User: The target is a DUF3081 domain-containing protein from Gammaproteobacteria. Its site mixes leucines and aromatic rings with charged side chains, so a binder must cover greasy surface without stranding polar groups away from water. How can a 92-residue minibinder do both?

Target sequence: MQNLIDAKLLLKVFGIIEQQGQAAITPVGNGFEFKGMQVATGFDGYDLYFFAAGMTLTLGFHQKYHLDATTEQQVDQFIQTLKKIAA

Starting binder: SVVMDIKGFLELAVELKNEGEKEALINATKIIIHAVAQLSEDELKEMKKEFSQDELKEILRLFERYAREAPGMGDEKALEKAKKIVEELINN

In silico complex, binder last:
């Protein structure tokens, strides 16, 4: 499951949501929401959080993400949301 | 290590710059800024050892670009601290 989503896509989507989204309160603090995805920066200033469809993706310093999805369908759902926003 | 992760994000930022991905570049640079601003003394020594002068100067150019292209992001204090740290690494 890891490495199906590259860091470039995640960074692009984060920027689009910050630029085009509305202010939102996320599970980790203040952030933005756009087209069914919320994003926020963590308290450390460099972990990036993505929330959609009840799932959380965390992009950390290792240029690796952690997605708390348990099924391939959930992973595909999350990827499609990312791609829809990046289009 | 945090220092090696910063190096990885520097390489990614250079790629994003060359590809013209402005929003992604801003976010990659933000990550580097906050990581540099929070380096411990031991991590600063590691960064001095692991980064070339050219790499340090590239980071500084990314920080200066960030200041021009992302005003009002709310991290001006972290940016100022990170710039000072990188300038000191270049000069010492």
């Amino acid at each position: 499951m890891q490495n199906l989503i590259d860091a470039k896509l995640l960074l692009k989507v984060f920027g689009i949501i910050e630029q085009q989204g509305q202010a939102a309160i996320t599970p980790v603090g203040n952030g933005f929401e756009f087209k069914g995805m919320q994003v926020a920066t963590g308290f450390d200033g460099y972990d990036l959080y993505f929330f959609a469809a009840g799932m959380t993706l965390t992009l950390g310093f290792h240029q690796k993400y952690h997605l708390d999805a348990t099924t391939e369908q959930q992973v595909d759902q999350f990827i499609q949301t990312l791609k829809k926003i990046a289009a | 290590s945090v220092v090696m992760d910063i190096k990885g994000f520097l390489e990614l930022a250079v790629e994003l710059k060359n590809e013209g991905e402005k929003e992604a570049l801003i976010n990659a640079t933000k990550i580097i800024i906050h990581a540099v601003a929070q380096l411990s003394e031991d991590e600063l020594k590691e960064m001095k050892k692991e980064f070339s002068q050219d790499e340090l100067k590239e980071i500084l150019r990314l920080f200066e670009r960030y200041a021009r292209e992302a005003p009002g992001m709310g991290d001006e204090k972290a940016l100022e601290k990170a710039k000072k740290i990188v300038e000191e690494l270049i000069n010492n």

Expert: The starting design has no reliably predicted placement on the target. All structures and binding outcomes here are computed, not measured. Each variant is made from the best design so far and compared with it.

User: Rate H to R at position 34, in the binder's second helix: helps, hurts, or neutral?

Expert: Neutral, by prediction. The binder's placement is uncertain with either residue, so there are no contacts to interpret, and the starting design stays.

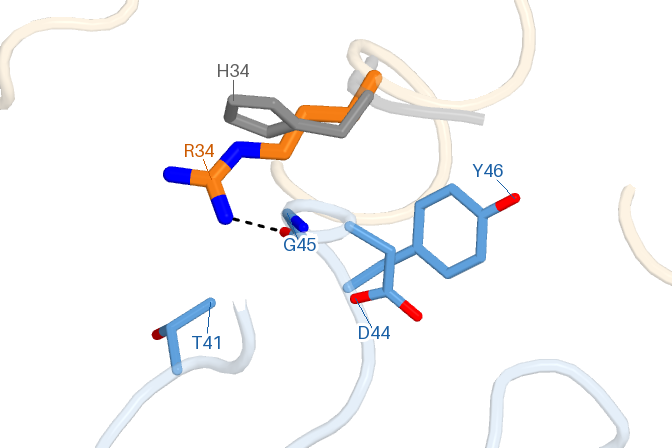
H to R at position 34 near target D44, G45 and Y46, with the old side chain gray, the new one orange and target residues blue. Throughout, dashed lines are the polar contacts of just the one model drawn; a bond that most other predictions lack is treated as absent in the text.

User: Suppose F becomes W at position 9, in the first helix, with no contacts yet established. What happens to binding?

Expert: Predicted binding increases, and W9 is carried forward. The binder now has a defined placement, with W9 against target L59 and Q63. The larger indole ring probably supplies an anchor that phenylalanine cannot.

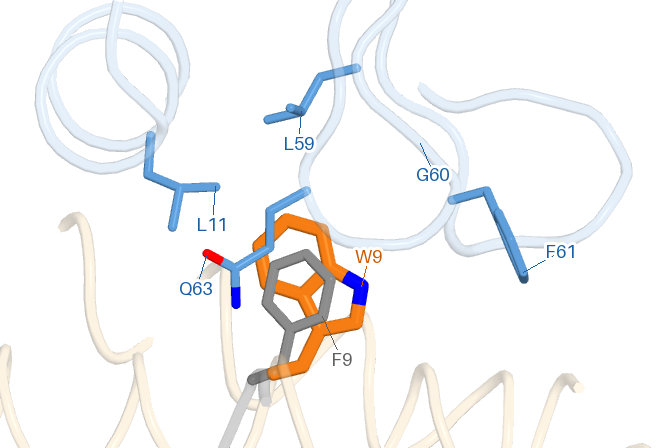
F to W at position 9, with target L11, L59 and Q63.

User: Would you expect P to G at loop position 71, plus K to E at position 77 in the fifth helix, to loosen the hold? Neither consistently touches the target.

Expert: No, the predicted hold is about unchanged, and the pair is not kept. The new residues make no lasting contact either, which probably explains it.

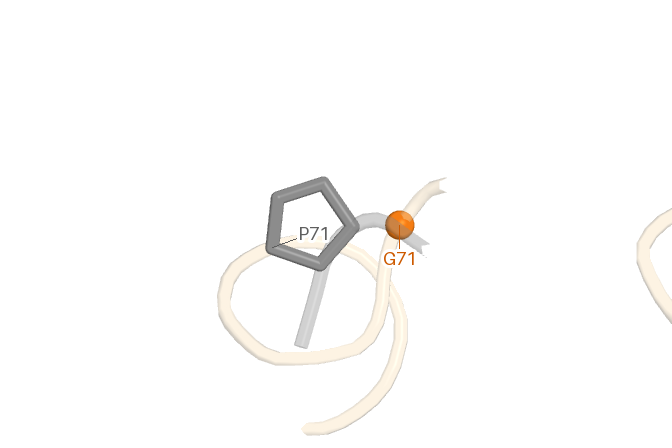
P to G at position 71, with no target residue close enough to draw.

User: Which direction does binding move with N to Q at position 27? This second-helix asparagine rests against target L11 and F14.

Expert: Upward in the prediction, and Q27 is kept. It retains both contacts, reaches target G15 and hydrogen-bonds to target E18. One extra methylene seems to bring the amide within reach of the carboxylate.

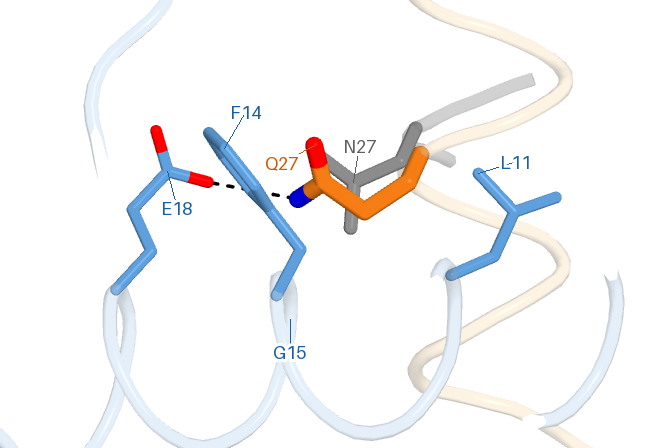
N to Q at position 27, with target L11, F14, G15 and E18.

User: Does I to Y at position 31 help or hurt? One turn further along, I31 nestles against target Y46 and L48.

Expert: It hurts predicted binding, so I31 stays. Tyrosine keeps those neighbours, adds target F61 and hydrogen-bonds to the Y46 backbone. But binder W9 trades target L59 for F61, and binder Q27 loses target G15. The bulky ring may shift the whole fit.

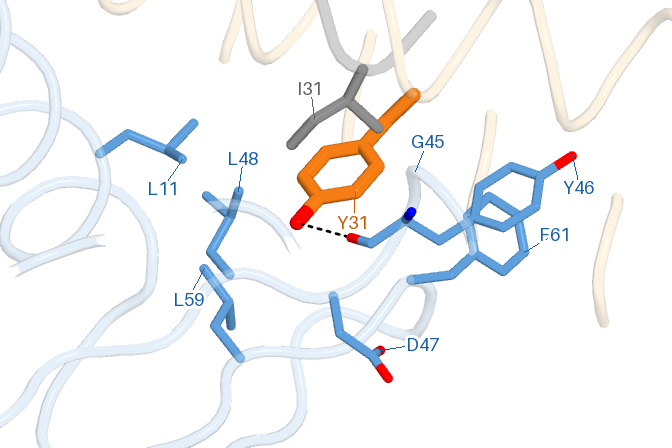
I to Y at position 31, with target Y46, L48 and F61.

User: What happens with W to H at position 9? The tryptophan now lies against target L11, L59 and Q63.

Expert: Computed binding decreases, and W9 remains. Histidine only grazes target F61 and Q63. Its smaller, more polar ring probably cannot cover the two leucines.

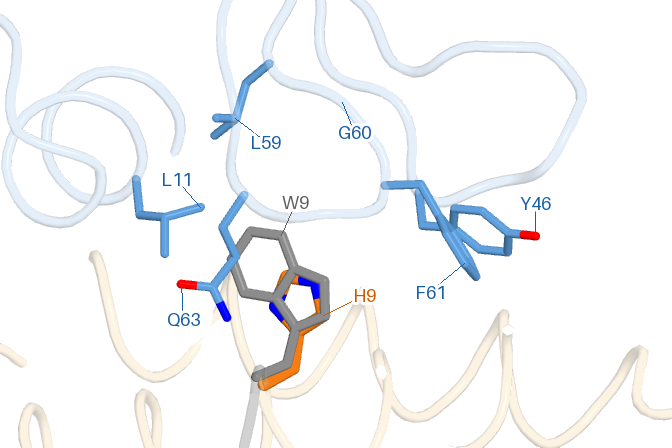
W to H at position 9, with target L11, L59, F61 and Q63.

User: Would L to N at position 12 loosen the hold? This first-helix leucine touches target K8 and Q63.

Expert: Yes, the modelled hold loosens greatly, so L12 stays. Asparagine hydrogen-bonds to target Q63 but gives up K8, while binder G8 loses its backbone bond to Q63 and binder W9 leaves target L59. The new bond apparently cannot repay those losses.

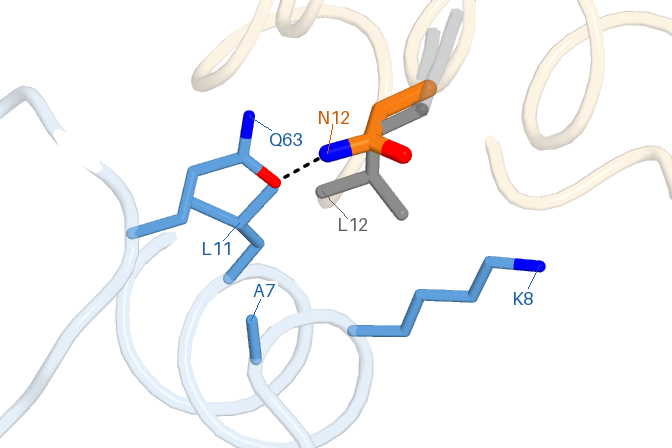
L to N at position 12, with target K8 and Q63.

User: Which way does binding go with Q to H at position 27? Glutamine touches target L11, F14 and G15 and bonds to E18.

Expert: Downward, as predicted from the structure, and Q27 stays. Histidine keeps target F14 and the E18 bond but loses L11 and G15, and binder W9 slips off both target leucines. A rigid ring may follow this surface less well than a flexible chain.

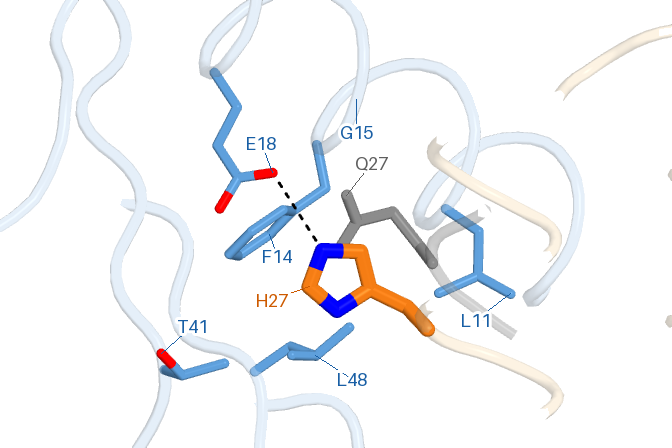
Q to H at position 27, with target L11, F14, G15 and E18.

User: Rate L to F at position 12, which puts a ring where leucine meets target K8 and Q63.

Expert: It is predicted to hurt and is dropped. Phenylalanine lies against target A7, K8 and L11 but misses Q63, and binder W9 loses target L59. Shape seems to matter here as well as hydrophobicity.

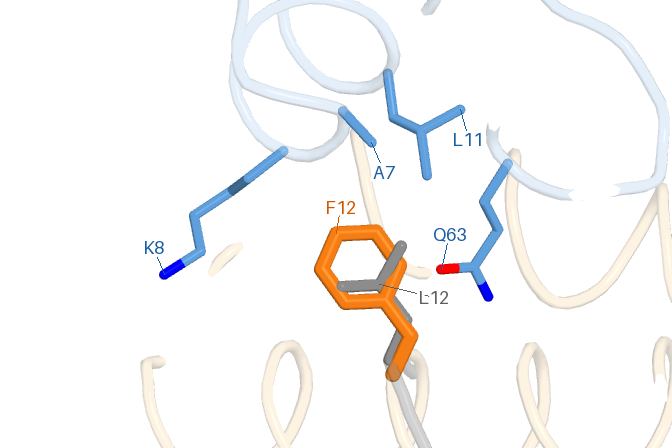
L to F at position 12, with target A7, K8, L11 and Q63.

User: Binder K30, in the second helix, forms a salt bridge with target E18. What happens with K to R at position 30?

Expert: Predicted binding increases, and R30 joins the best design so far. Arginine makes the same bridge, so the contacts alone don't explain the gain. Its broad guanidinium group may meet the carboxylate with better geometry.

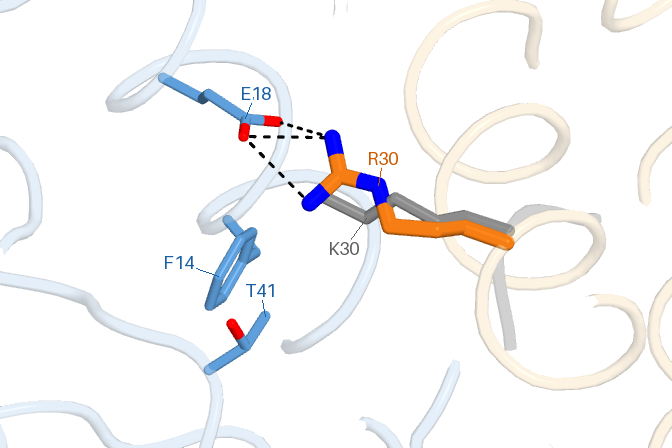
K to R at position 30, with target F14, E18 and T41.

User: Take W to L at position 9, E to A at 21, K to E at 22 and Q to N at 38. W9 touches target L11, L59 and Q63, E21 pairs with target K12, K22 has no regular partner, and Q38 bonds to the target's D44 backbone. Would the hold loosen?

Expert: Yes, sharply in the prediction, and none is kept. Binder L9 meets target F61 and Q63, A21 and E22 lack steady partners, and N38 only brushes target D44 and Y46. Lost leucine packing, salt bridging and hydrogen bonding could all contribute.

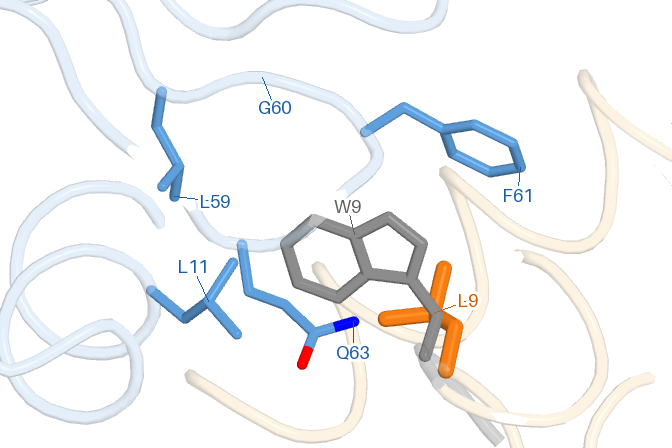
W to L at position 9, with target L11, L59, F61 and Q63.

User: Where does binding move with V to K at position 2, M to E at 4, K to E at 45 and A to R at 67? All are helical, and only V2 even grazes the target, at F61.

Expert: Upward, by computation, and all four are carried forward. No new residue steadily contacts the target, so contacts don't explain the gain, and no single substitution can take credit.

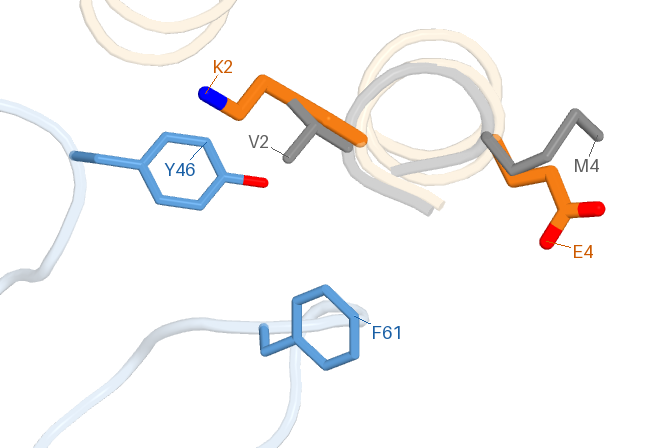
V to K at position 2 and M to E at position 4, with target Y46 and F61.

User: Rate this combination: E to H at position 15, E to D at 23, R to P at 30 and H to S at 34. E15 and R30 form salt bridges with target K8 and E18 respectively, E23 touches target G15 and I16, and H34 touches target G45.

Expert: It hurts predicted binding badly and is discarded. The binder no longer has a dependable placement. Proline may disrupt the second helix, and two charges used in salt bridges disappear, but these effects cannot be separated.

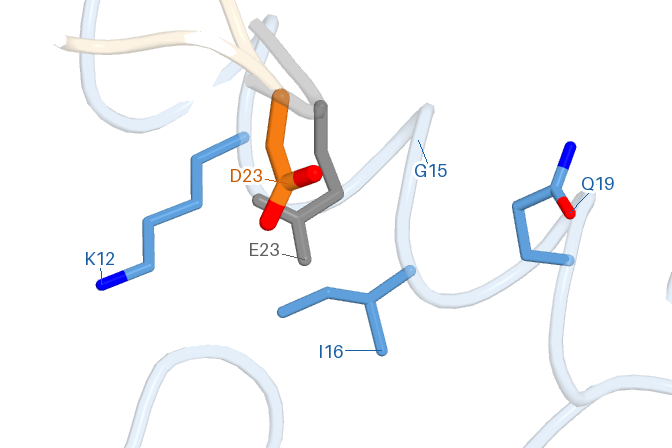
E to D at position 23, with target K12, G15, I16 and Q19.

User: What happens with Q to W at position 27 plus I to F at 31? Q27 contacts target L11, F14, G15 and E18, and I31 contacts target Y46 and L48.

Expert: Modelled binding decreases steeply, so neither is kept. W27 lies on target F14, T41 and L48 without the E18 bond, and F31 adds target G60 and F61. Binder W9, L12 and E15 each lose packing, suggesting that the added bulk displaces the first helix.

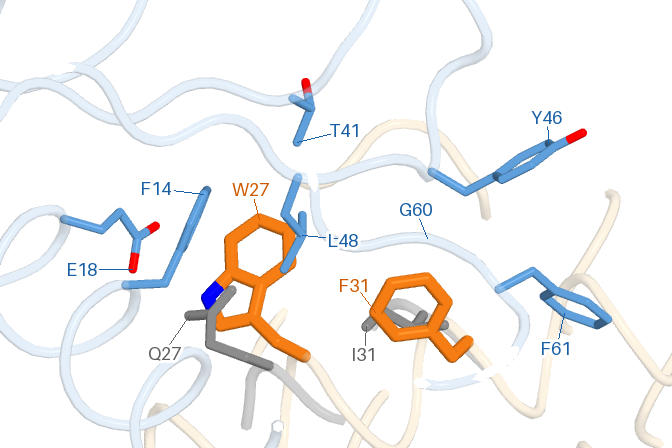
Q to W at position 27 and I to F at position 31, with target F14, Y46, L48 and F61.

User: Would V to I at position 36, in the second helix, and A to V at loop position 70 loosen the hold? Neither has a lasting target contact.

Expert: No, they are predicted to tighten it, and both are kept. Neither engages the target directly, but binder W9 gains a hydrogen bond to target Y46. One or both may adjust packing within the binder and so reposition the tryptophan.

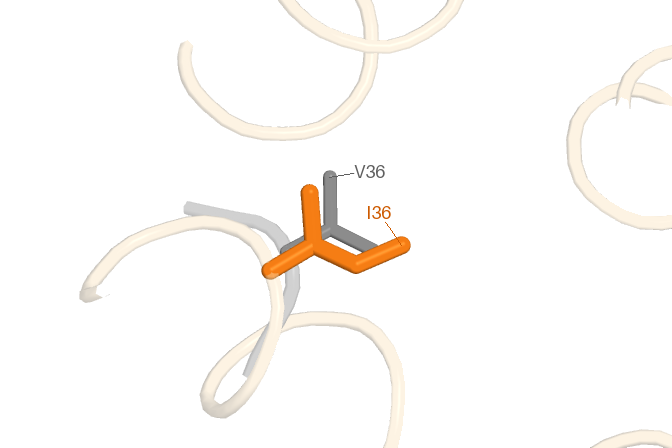
V to I at position 36, with no target residue close enough to draw.

User: Which direction for W to Y at position 9? Tryptophan now has that Y46 bond alongside target L11, L59 and Q63.

Expert: Far downward in the prediction, so W9 stays. Tyrosine keeps only target Q63, which binder L12 loses. Being aromatic is apparently not enough to span this patch.

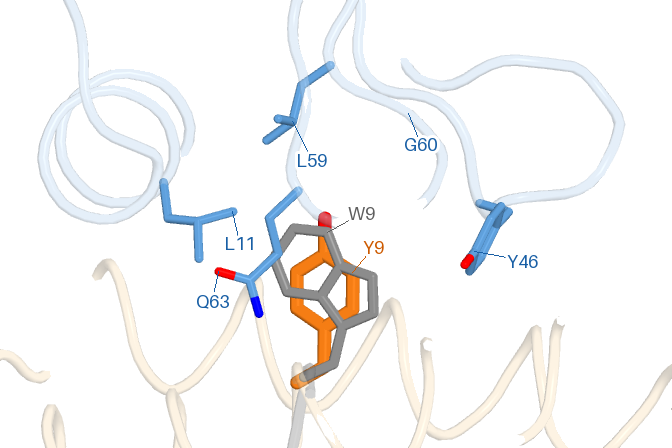
W to Y at position 9, with target L11, Y46, L59 and Q63.

User: Rate L to D at position 12, E to W at 21, Q to S at 27 and M to H at 73. L12 touches target K8 and Q63, E21 pairs with target K12, Q27 spans target L11, F14, G15 and E18, and loop residue M73 skims E18.

Expert: Together they hurt greatly by prediction, leaving no reliable placement, and are dropped. Lost nonpolar packing, a missing salt bridge and serine's short reach are all plausible causes.

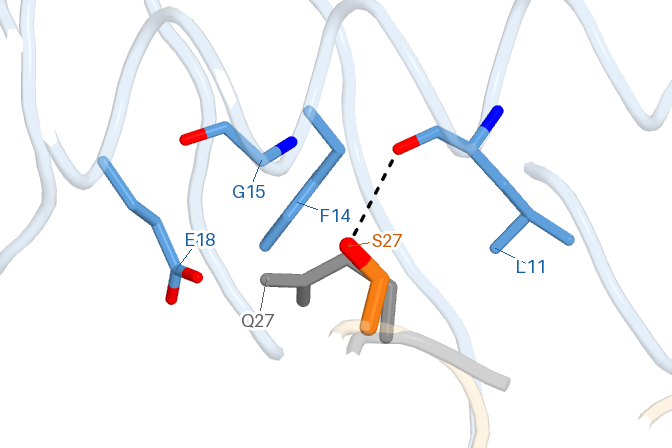
Q to S at position 27, with target L11, F14, G15 and E18.

User: What happens with W to E at position 9, replacing the ring that meets target L11, Y46, L59 and Q63?

Expert: Expected binding decreases greatly, and W9 remains. Glutamate only skims target L11, F61 and H62, while binder D5 and G8 lose their hydrogen bonds to the target. A carboxylate is probably costly to bury beside leucines.

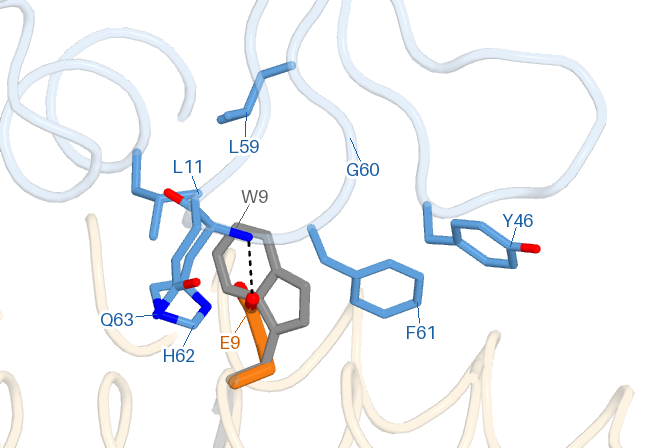
W to E at position 9, with target L11, F61 and H62.

User: Would W to L at position 9 alone loosen the hold, starting from those same tryptophan contacts?

Expert: Yes, the predicted hold loosens greatly, so W9 stays. Leucine keeps only target Q63, and binder D5 loses its bonds to target Y46 and H62. It probably lacks the indole's reach, and it has no side-chain hydrogen-bond donor. This may also account for much of the loss in the earlier combination containing L9.

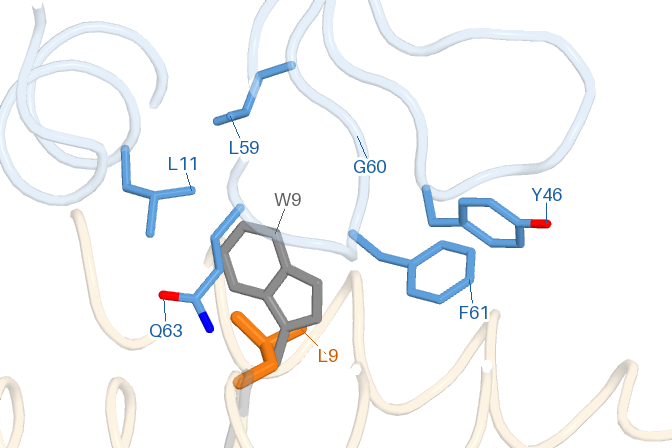
W to L at position 9, with target L11, Y46, L59 and Q63.

User: Which design is best overall, and what does this target want?

Expert: The variant that adds I36 and V70 is best, with far better predicted binding than the start. It also carries K2, E4, W9, Q27, R30, E45 and R67.

Final binder: SKVEDIKGWLELAVELKNEGEKEALIQATRIIIHAIAQLSEDELEEMKKEFSQDELKEILRLFERYRREVPGMGDEKALEKAKKIVEELINN

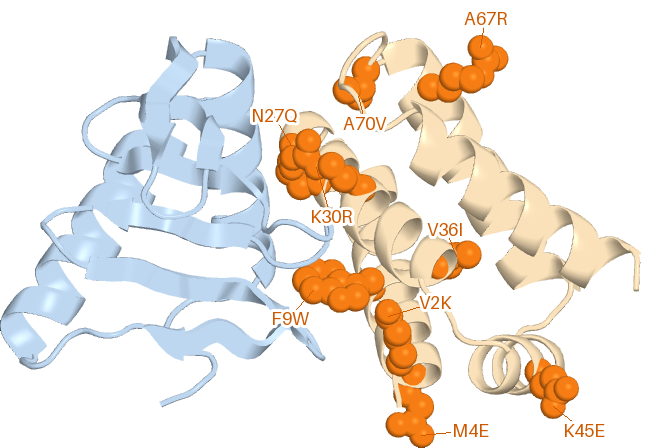
The final complex, with the target pale blue, the binder pale orange and side chains that differ from the start as orange spheres.

The predictions favor two helices with closely fitted side chains. On the first, position 9 wants tryptophan, which covers target L11, L59 and Q63 and bonds to Y46; F, H, Y, E and L all fare worse. Position 12 prefers leucine to N or F against target K8 and Q63. On the second, position 27 prefers glutamine to N or H, combining packing with a bond to target E18. Position 30 prefers arginine to lysine opposite E18, and position 31 prefers isoleucine to tyrosine against target Y46 and L48.

Around these, binder E15 and E19 pair with target K8, E21 pairs with target K12, and binder D5, G8 and Q38 supply hydrogen bonds, though no variant isolates their value. Substitutions outside the interface can also help.

The predictions favor avoiding smaller residues at position 9 and rings at 12, 27 or 31. Even when those rings add contacts locally, each such variant separates binder W9 from target L59 and is predicted to bind less well.